Student: The target is large ribosomal subunit protein bL25, with this sequence: MKFEAVVRTDLGKGASRRLRHANQFPAIVYGGEEVPVAIVLDHDSVINQMDKPAFYEVITLVIDGKEVQVKPQDIQRHPYKPKVNHMDFKRV

The starting binder is a nanobody: QWQLVESGGGLVQAGGSLRLSCTASGFDVDEYIMGWYRQTAGNEREWVAWILEFGVTDYADSVKGRFTISRDNAKNTVYLQMNSLKPEDTAVYYCAAIVQRGQDAERKLYWGQGTPVTVSS

In silico complex, binder last:
């Protein structure tokens, strides 16, 4: 299971809101020896896989063309819509 | 021009508490990944904690449960609350910001000048 991701250039409430309006959501990759990286994921690509058990195991993120093995840690969902607001991933 | 200024370091007894502050100028702390590192003499800087958007925090195993990182955007300041301090926590503590530029996979750390902490037994 593999998702394309883009490194973010701006963070904060306004930046994150603009991503969600563009059918994207912010995420963070942390853990291991490398510093954390803030990324963007495509909402529909990710949500269509979130009903599968394999999503909650080790998955691959492709960040700037580099594959990173990660495990989803926490998912922040919209309280009233079937939307992901934020997700964090820990490097394996 | 960017500046990070750490403060709140000092001498404290083992078991005591300190709160470190890192005030930023030239940028907003909520627009970057912020964190704390520490360094003992003759060693490389050791990661302590990170804080990001959405309440996400992460800690080194050696400080989990004792240290809490937080952020006050109105004061443009990041804090490190250090409780149950041990002599092993003696170090110079540095505030750090991660600079992400474009699609650069190599992220750069921007540092403050550090604030010394001494924990006596």
């Amino acid at each position: 299971m593999k998702f394309e991701a883009v490194v973010r250039t701006d963070l904060g409430k306004g930046a994150s809101r603009r991503l969600r309006h563009a059918n994207q959501f912010p995420a963070i990759v942390y853990g291991g020896e490398e510093v954390p990286v803030a990324i963007v994921l495509d909402h529909d690509s990710v949500i269509n896989q979130m009903d599968k058990p394999a999503f909650y195991e080790v998955i691959t993120l492709v960040i700037d063309g580099k594959e990173v093995q990660v495990k989803p840690q926490d998912i922040q969902r919209h309280p009233y819509k079937p939307k992901v607001n934020h997700m964090d991933f820990k490097r394996v | 021009q960017w500046q990070l200024v750490e403060s709140g370091g000092g001498l404290v007894q083992a078991g005591g508490s300190l709160r470190l502050s890192c005030t930023a100028s030239g940028f907003d702390v909520d627009e970057y990944i912020m964190g704390w590192y520490r360094q003992t003499a003759g060693n490389e800087r050791e990661w302590v904690a990170w804080i990001l958007e959405f309440g996400v925090t992460d800690y080194a195993d050696s400080v989990k449960g004792r240290f809490t990182i937080s952020r006050d955007n109105a004061k443009n300041t990041v804090y490190l609350q250090m409780n149950s301090l041990k002599p092993e926590d003696t170090a110079v503590y540095y505030c750090a910001a991660i600079v992400q530029r474009g699609q650069d996979a190599e992220r750069k750390l921007y540092w403050g000048q550090g604030t010394p902490v001494t924990v006596s037994s």

Where do they meet?

Tutor: On the target's strands and neighboring loops. Numbering runs sequentially along each chain, without an antibody scheme. The binder's I33 in CDR1, W50 and L52 in CDR2, and I98 and Q100 in CDR3 cover a nonpolar patch that includes target I28, V35, P36, V37 and A38. Binder E53 and F54 reach toward target R8 and H86. All structures and binding effects here come from computed predictions, not laboratory measurements.

Student: The template is the best design so far, initially the start. What does F54G+G102S do in round one?

Tutor: Binder F54 rests against target S16, P26 and H86, and its backbone hydrogen-bonds to target Q76. G102 grazes target V7 and T9. The variant is predicted to bind more weakly. It cannot be placed reliably, so its contacts are unknown. Losing the ring is a plausible cause, but the two changes are not separated.

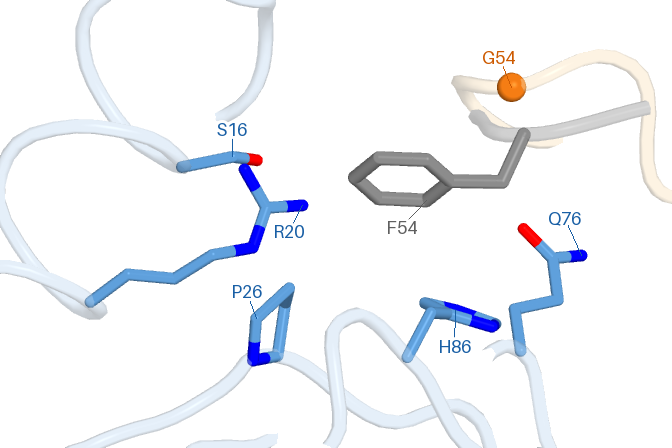
F54G laid onto the template's pose near target S16, P26 and H86, with the old side chain gray, the new residue orange and target residues blue. Only one of the repeated predictions is pictured each time, with dashes for its possible hydrogen bonds; the text goes by what most predictions agree on, which may be fewer bonds.

Student: And F54Q alone?

Tutor: It replaces that same ring against target S16, P26 and H86, and is predicted to bind worse. Again no dependable pose emerges. A flexible, polar amide probably cannot replace a broad nonpolar face.

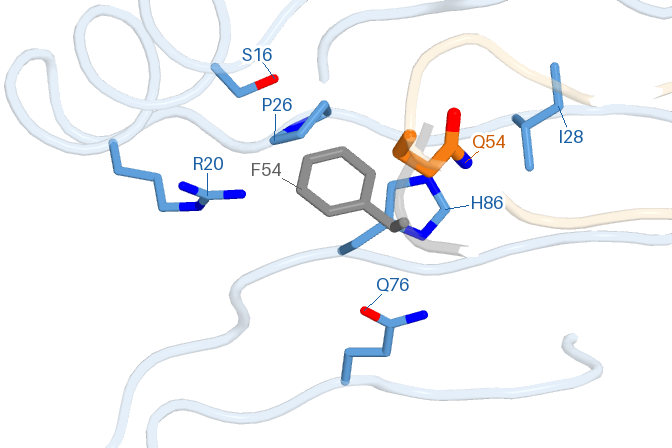
F54Q laid onto the template's pose beside target S16, P26, Q76 and H86.

Student: What about E53V, next door?

Tutor: Binder E53 forms a salt bridge with target R8, touches L11, and hydrogen-bonds to the target's S16 and G12 backbone. The modelled interaction gets much weaker. The pose is uncertain, but valine's side chain offers neither charge nor hydrogen bonds, which likely explains the loss.

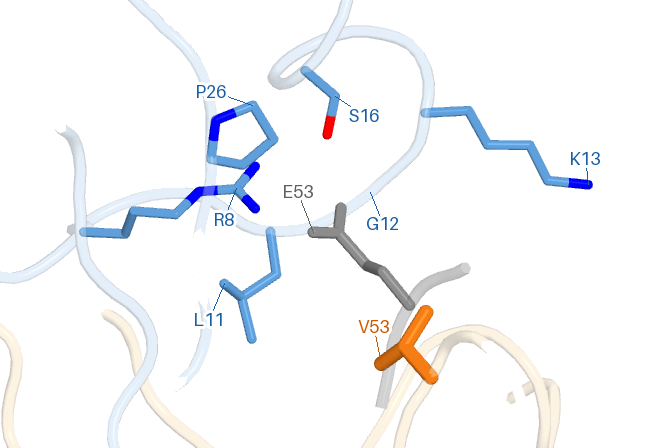
E53V among target R8, L11, G12 and S16.

Student: How does I98L+D104P fare?

Tutor: Binder I98 lies on target V35 and P36, while D104 only brushes target D64. This pair is predicted to bind more tightly and joins the template. L98 keeps the same partners, and P104 has no lasting contact. Binder A105 gains target V7 and binder R107 hydrogen-bonds to the target's V35 backbone, although binder F54 and L109 lose contacts. Leucine may fit better, or proline may steady CDR3.

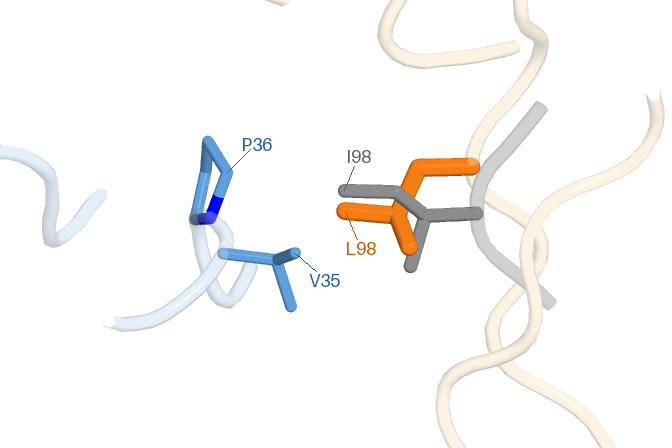
I98L beside target V35 and P36.

Student: Round five is E31T+I33F. What happens?

Tutor: Binder E31 skims target L11, and I33 now sits on target I28 and P36. The result is a better predicted binder, so both changes carry forward. T31 remains peripheral, whereas F33 spans target I28, P36, V37 and A38. Binder V56 gains target I28 and binder D58 forms a salt bridge with target K90, while binder E53 loses two hydrogen bonds. Wider coverage of the nonpolar patch may help, though F33 is not tested alone.

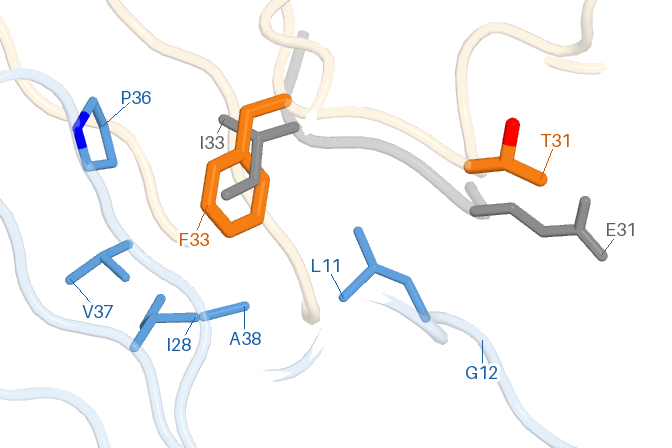
E31T+I33F with target L11, I28, P36, V37 and A38.

Student: What does F54N do to this template?

Tutor: Here binder F54 leans on target H86. The variant is predicted to bind worse. N54 hydrogen-bonds to target D88, but the salt bridge from binder E53 to target R8 disappears. The new polar bond apparently does not repay the loss of the ring and neighboring contacts.

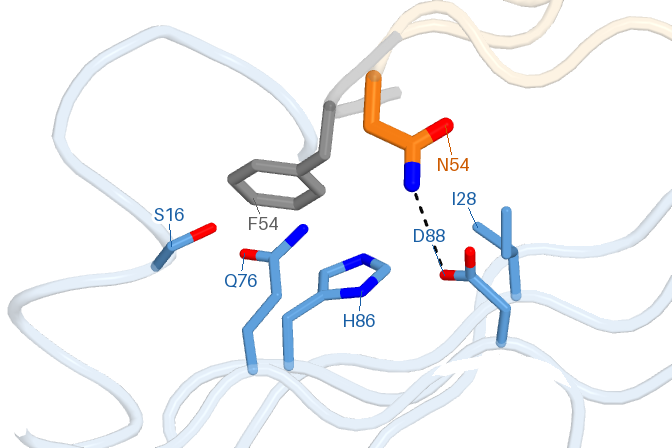
F54N near target H86 and D88.

Student: And T31V+F54T?

Tutor: Binder T31 scarcely reaches target L11, and F54 contacts target H86. The modelled interaction gets weaker. V31 settles against target L11 and T54 still meets target H86, yet binder E53 again loses its bridge to target R8. The ring may help position that part of CDR2.

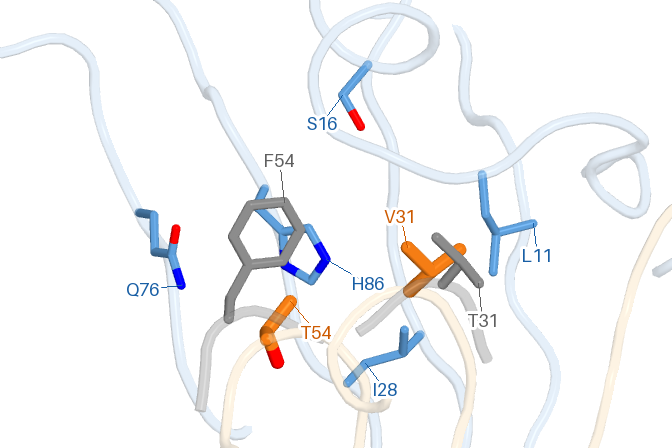
T31V+F54T with target L11, I28 and H86.

Student: What comes of R107S?

Tutor: Binder R107, in CDR3, lies across target V35 and V37, close to the positive target R91. The variant is predicted to bind better and becomes the template. S107 hardly touches target V35, but binder Q103 now hydrogen-bonds to the target's I63 backbone and meets its K66, while binder P104 gains target E34. Removing charge repulsion and letting the loop settle could outweigh the lost packing.

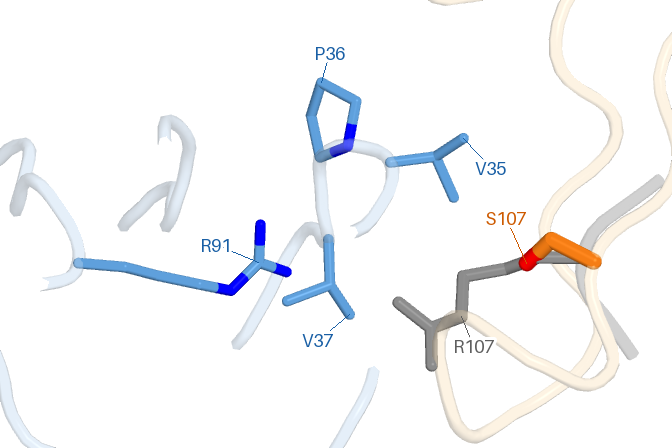
R107S near target V35, V37 and R91.

Student: Round nine brings T31S+F54V. How does it compare?

Tutor: Binder T31 grazes target L11, and F54 now nestles against target P26, A27, I28 and H86. This is a far poorer predicted binder. The pose shifts, leaving S31 brushing target L11 and G12, and V54 brushing target S16 and R20. Binder D58 loses its bridge to target K90. Valine is nonpolar, but probably too short to fill the ring's place.

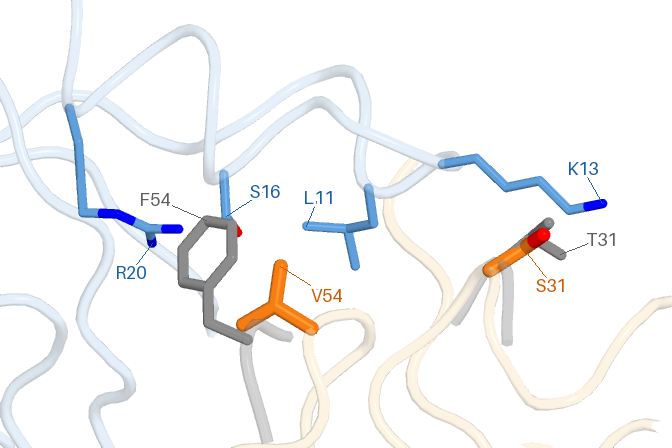
T31S+F54V, with the template laid onto the variant's pose, near target L11, S16 and R20.

Student: What about L98T+S107D?

Tutor: Binder L98 covers target V35 and P36, and S107 sits at the edge of that valine. The pair is predicted to bind more weakly. T98 makes no stable contact, D107 stays marginal, and binder Q100 loses its hydrogen bonds to the target backbone at R8 and A38. Threonine may be too small and polar here, though the aspartate could contribute.

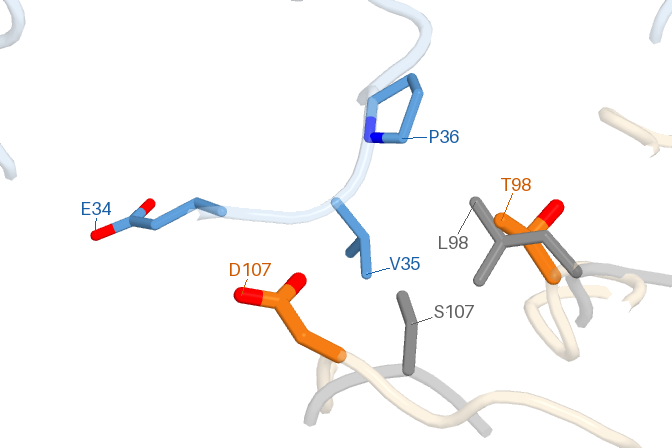
L98T+S107D beside target E34, V35 and P36.

Student: And D58I+G102M?

Tutor: Binder D58 touches target Y30 and pairs with target K90, while G102 lightly meets target V7 and V37. The modelled interaction gets much weaker. I58 keeps target Y30 but cannot form the salt bridge. M102 reaches target T9, and binder F54 slips off target A27 and I28. The missing charge is a likely cause, although replacing glycine may also strain CDR3.

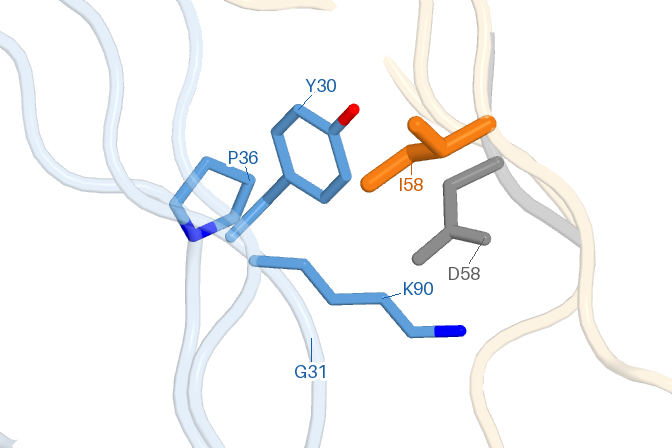
D58I near target Y30 and K90.

Student: What does T31Y do by itself?

Tutor: Binder T31 has only its glancing contact with target L11. Predicted binding is about the same, so the template stays. Y31 rests on target G12 and binder A105 gains target V7, but binder Q100 and Q103 each lose a hydrogen bond. Gains and losses may simply cancel.

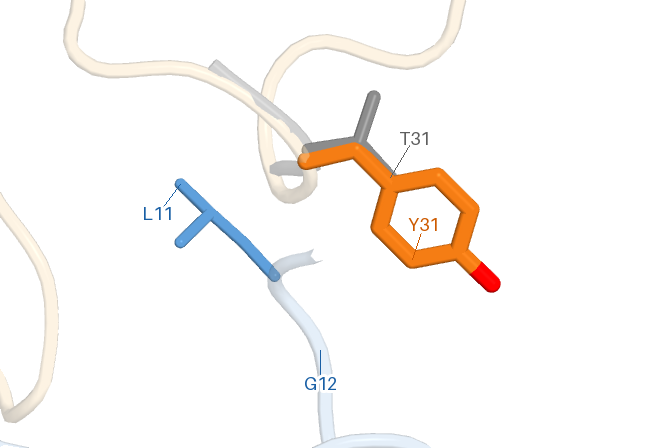
T31Y beside target L11 and G12.

Student: Round thirteen is F54P+Q100R. What follows?

Tutor: Binder F54 covers target P26, A27, I28 and H86. Q100 lies against target V7, V37 and A38 and hydrogen-bonds to the target backbone at R8 and A38. The variant is predicted to bind worse. P54 retains only target H86. R100 touches target V7 and T9 and forms a salt bridge with target D64, but lacks the backbone bonds. The new bridge seems insufficient to offset losses at both positions.

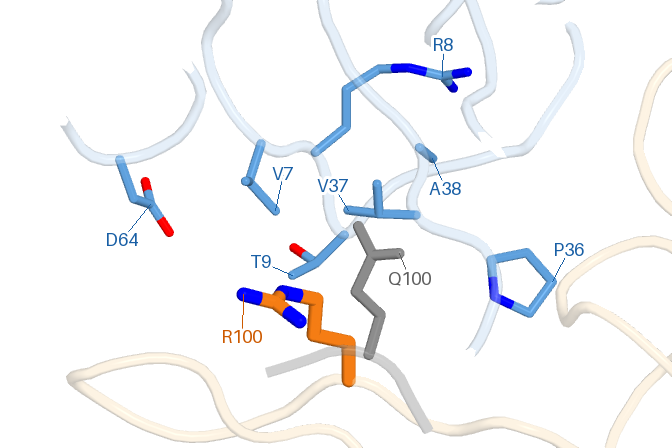
Q100R among target V7, R8, T9, A38 and D64.

Student: How about L52W+F54T?

Tutor: Binder L52 contacts target I28, Y30 and P36, alongside F54 on target P26, A27, I28 and H86. This design is predicted to bind far more weakly. In a shifted pose, W52 takes over the phenylalanine's partners and T54 just reaches target S16. Binder F33 loses target V37, and binder W50 loses target V35. Supplying the ring from another position may pull the rest out of alignment.

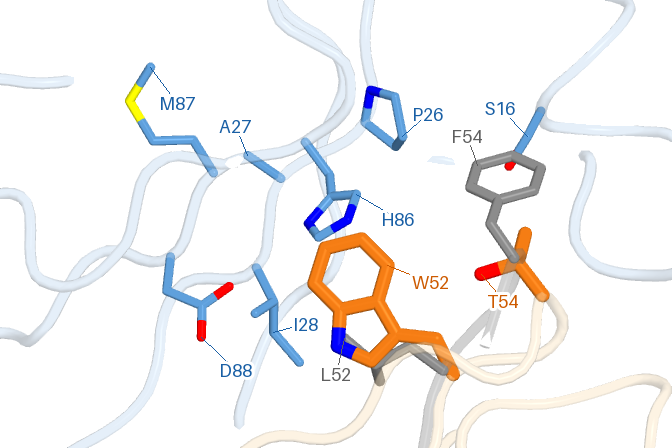
L52W+F54T, with the template laid onto the variant's pose, near target P26, A27, I28 and H86.

Student: What happens with L98P+Q100I?

Tutor: Binder L98 sits on target V35 and P36, and Q100 holds the target backbone at R8 and A38. The result is a poorer predicted binder. It adopts a different pose, with P98 on target L11 and I100 lacking a consistent partner. Proline may distort CDR3, and isoleucine cannot supply glutamine's side-chain hydrogen bonds.

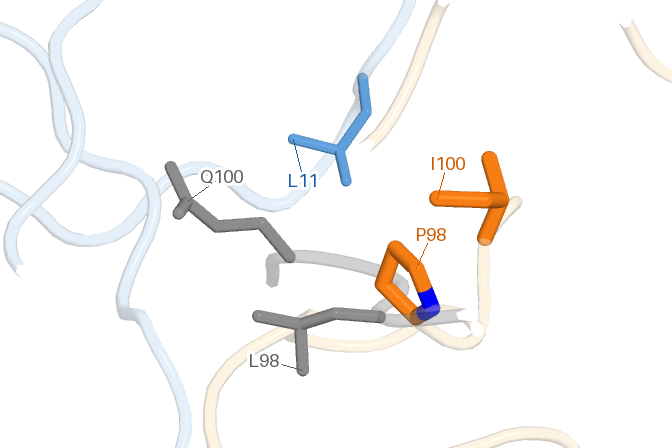
L98P+Q100I, with the template laid onto the variant's pose, near target L11.

Student: And F33L+L98Y?

Tutor: Binder F33 now spans target L11, I28, P36, V37 and A38, with L98 on target V35 and P36. The pair is predicted to bind much worse. L33 misses target V37 and A38, Y98 keeps only target V35, and binder E53 loses target L11 and I28. Shrinking one side chain while enlarging the other probably spoils their joint fit.

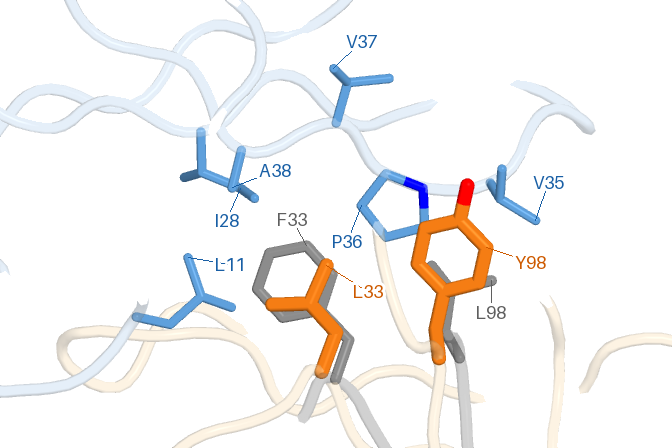
F33L+L98Y with target I28, V35, P36, V37 and A38.

Student: How does F54K+D58H compare?

Tutor: Binder F54 lies against target P26, A27, I28 and H86, while D58 touches target Y30 and pairs with target K90. The variant is a much poorer predicted binder. The pose moves, leaving K54 without a lasting partner, while H58 meets target H86 and hydrogen-bonds to target D88. Binder F33 and W50 lose contacts along target V35 to V37. Removing both the ring and the salt bridge probably unseats CDR2.

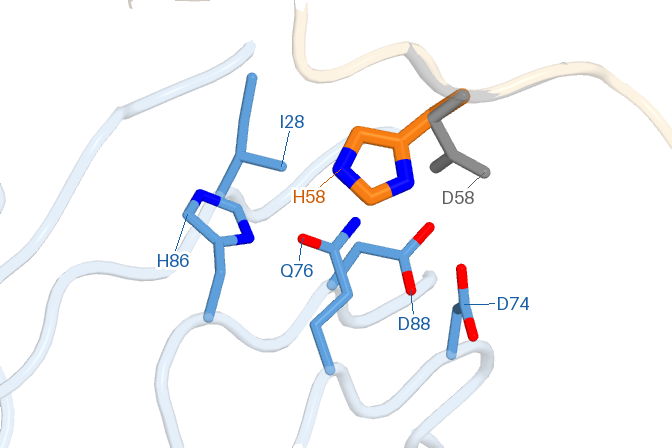
D58H, with the template laid onto the variant's pose, near target H86 and D88.

Student: What does F33Y+L98R do?

Tutor: These binder positions start on the same nonpolar patch, both touching target P36. The modelled interaction gets far weaker. Y33 retains only target L11 and P36. R98 meets target V35 and hydrogen-bonds to the target's P36 backbone, while binder Q103 loses target I63 and K66. Burying a hydroxyl or a charge here may be costly, but their separate effects are unknown.

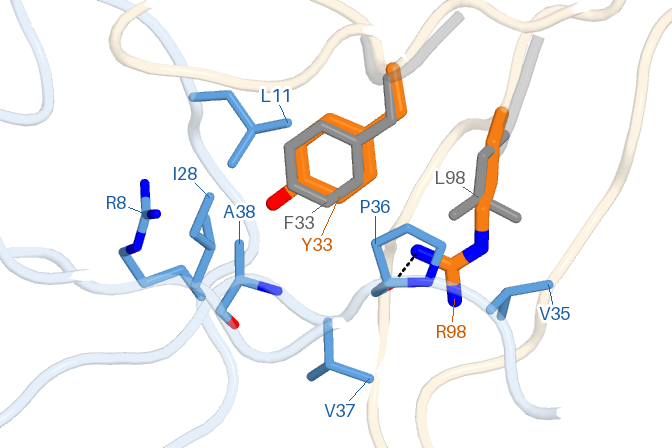
F33Y+L98R with target L11, V35, P36, V37 and A38.

Student: Which design ranks highest overall?

Tutor: The template from round eight, carrying E31T+I33F+I98L+D104P+R107S. It is predicted to bind far more tightly than the start, with a confidently modelled interface. Its sequence is: QWQLVESGGGLVQAGGSLRLSCTASGFDVDTYFMGWYRQTAGNEREWVAWILEFGVTDYADSVKGRFTISRDNAKNTVYLQMNSLKPEDTAVYYCAALVQRGQPAESKLYWGQGTPVTVSS

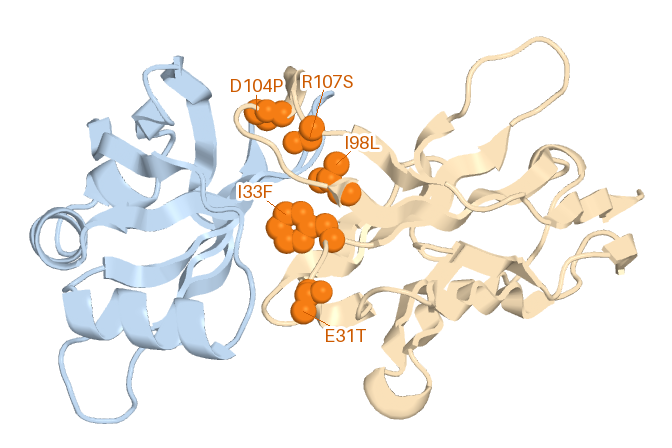
The whole final complex, with the target pale blue, the binder pale orange and side chains that differ from the start as orange spheres.

Student: What does this target want from a binder?

Tutor: The predictions favor a well-fitted nonpolar core, with binder F33, W50, L52 and L98 covering target I28 and the stretch from V35 to A38. They also favor phenylalanine at binder position 54, against target P26 to I28 and H86. Every variant replacing it is predicted to bind worse.

Around that core, they favor acidic side chains at binder 53 and 58, facing target R8 and K90, and glutamine at binder 100 to hydrogen-bond to the target backbone. At binder 107, near target R91, small, neutral serine is preferred to arginine. Binder 31 appears more tolerant, accepting threonine or tyrosine.

The predictions argue against removing those acids or putting polar, charged or mis-sized side chains into the core, although much of that evidence comes from paired changes. A new hydrogen bond or salt bridge does not appear worth losing those central contacts.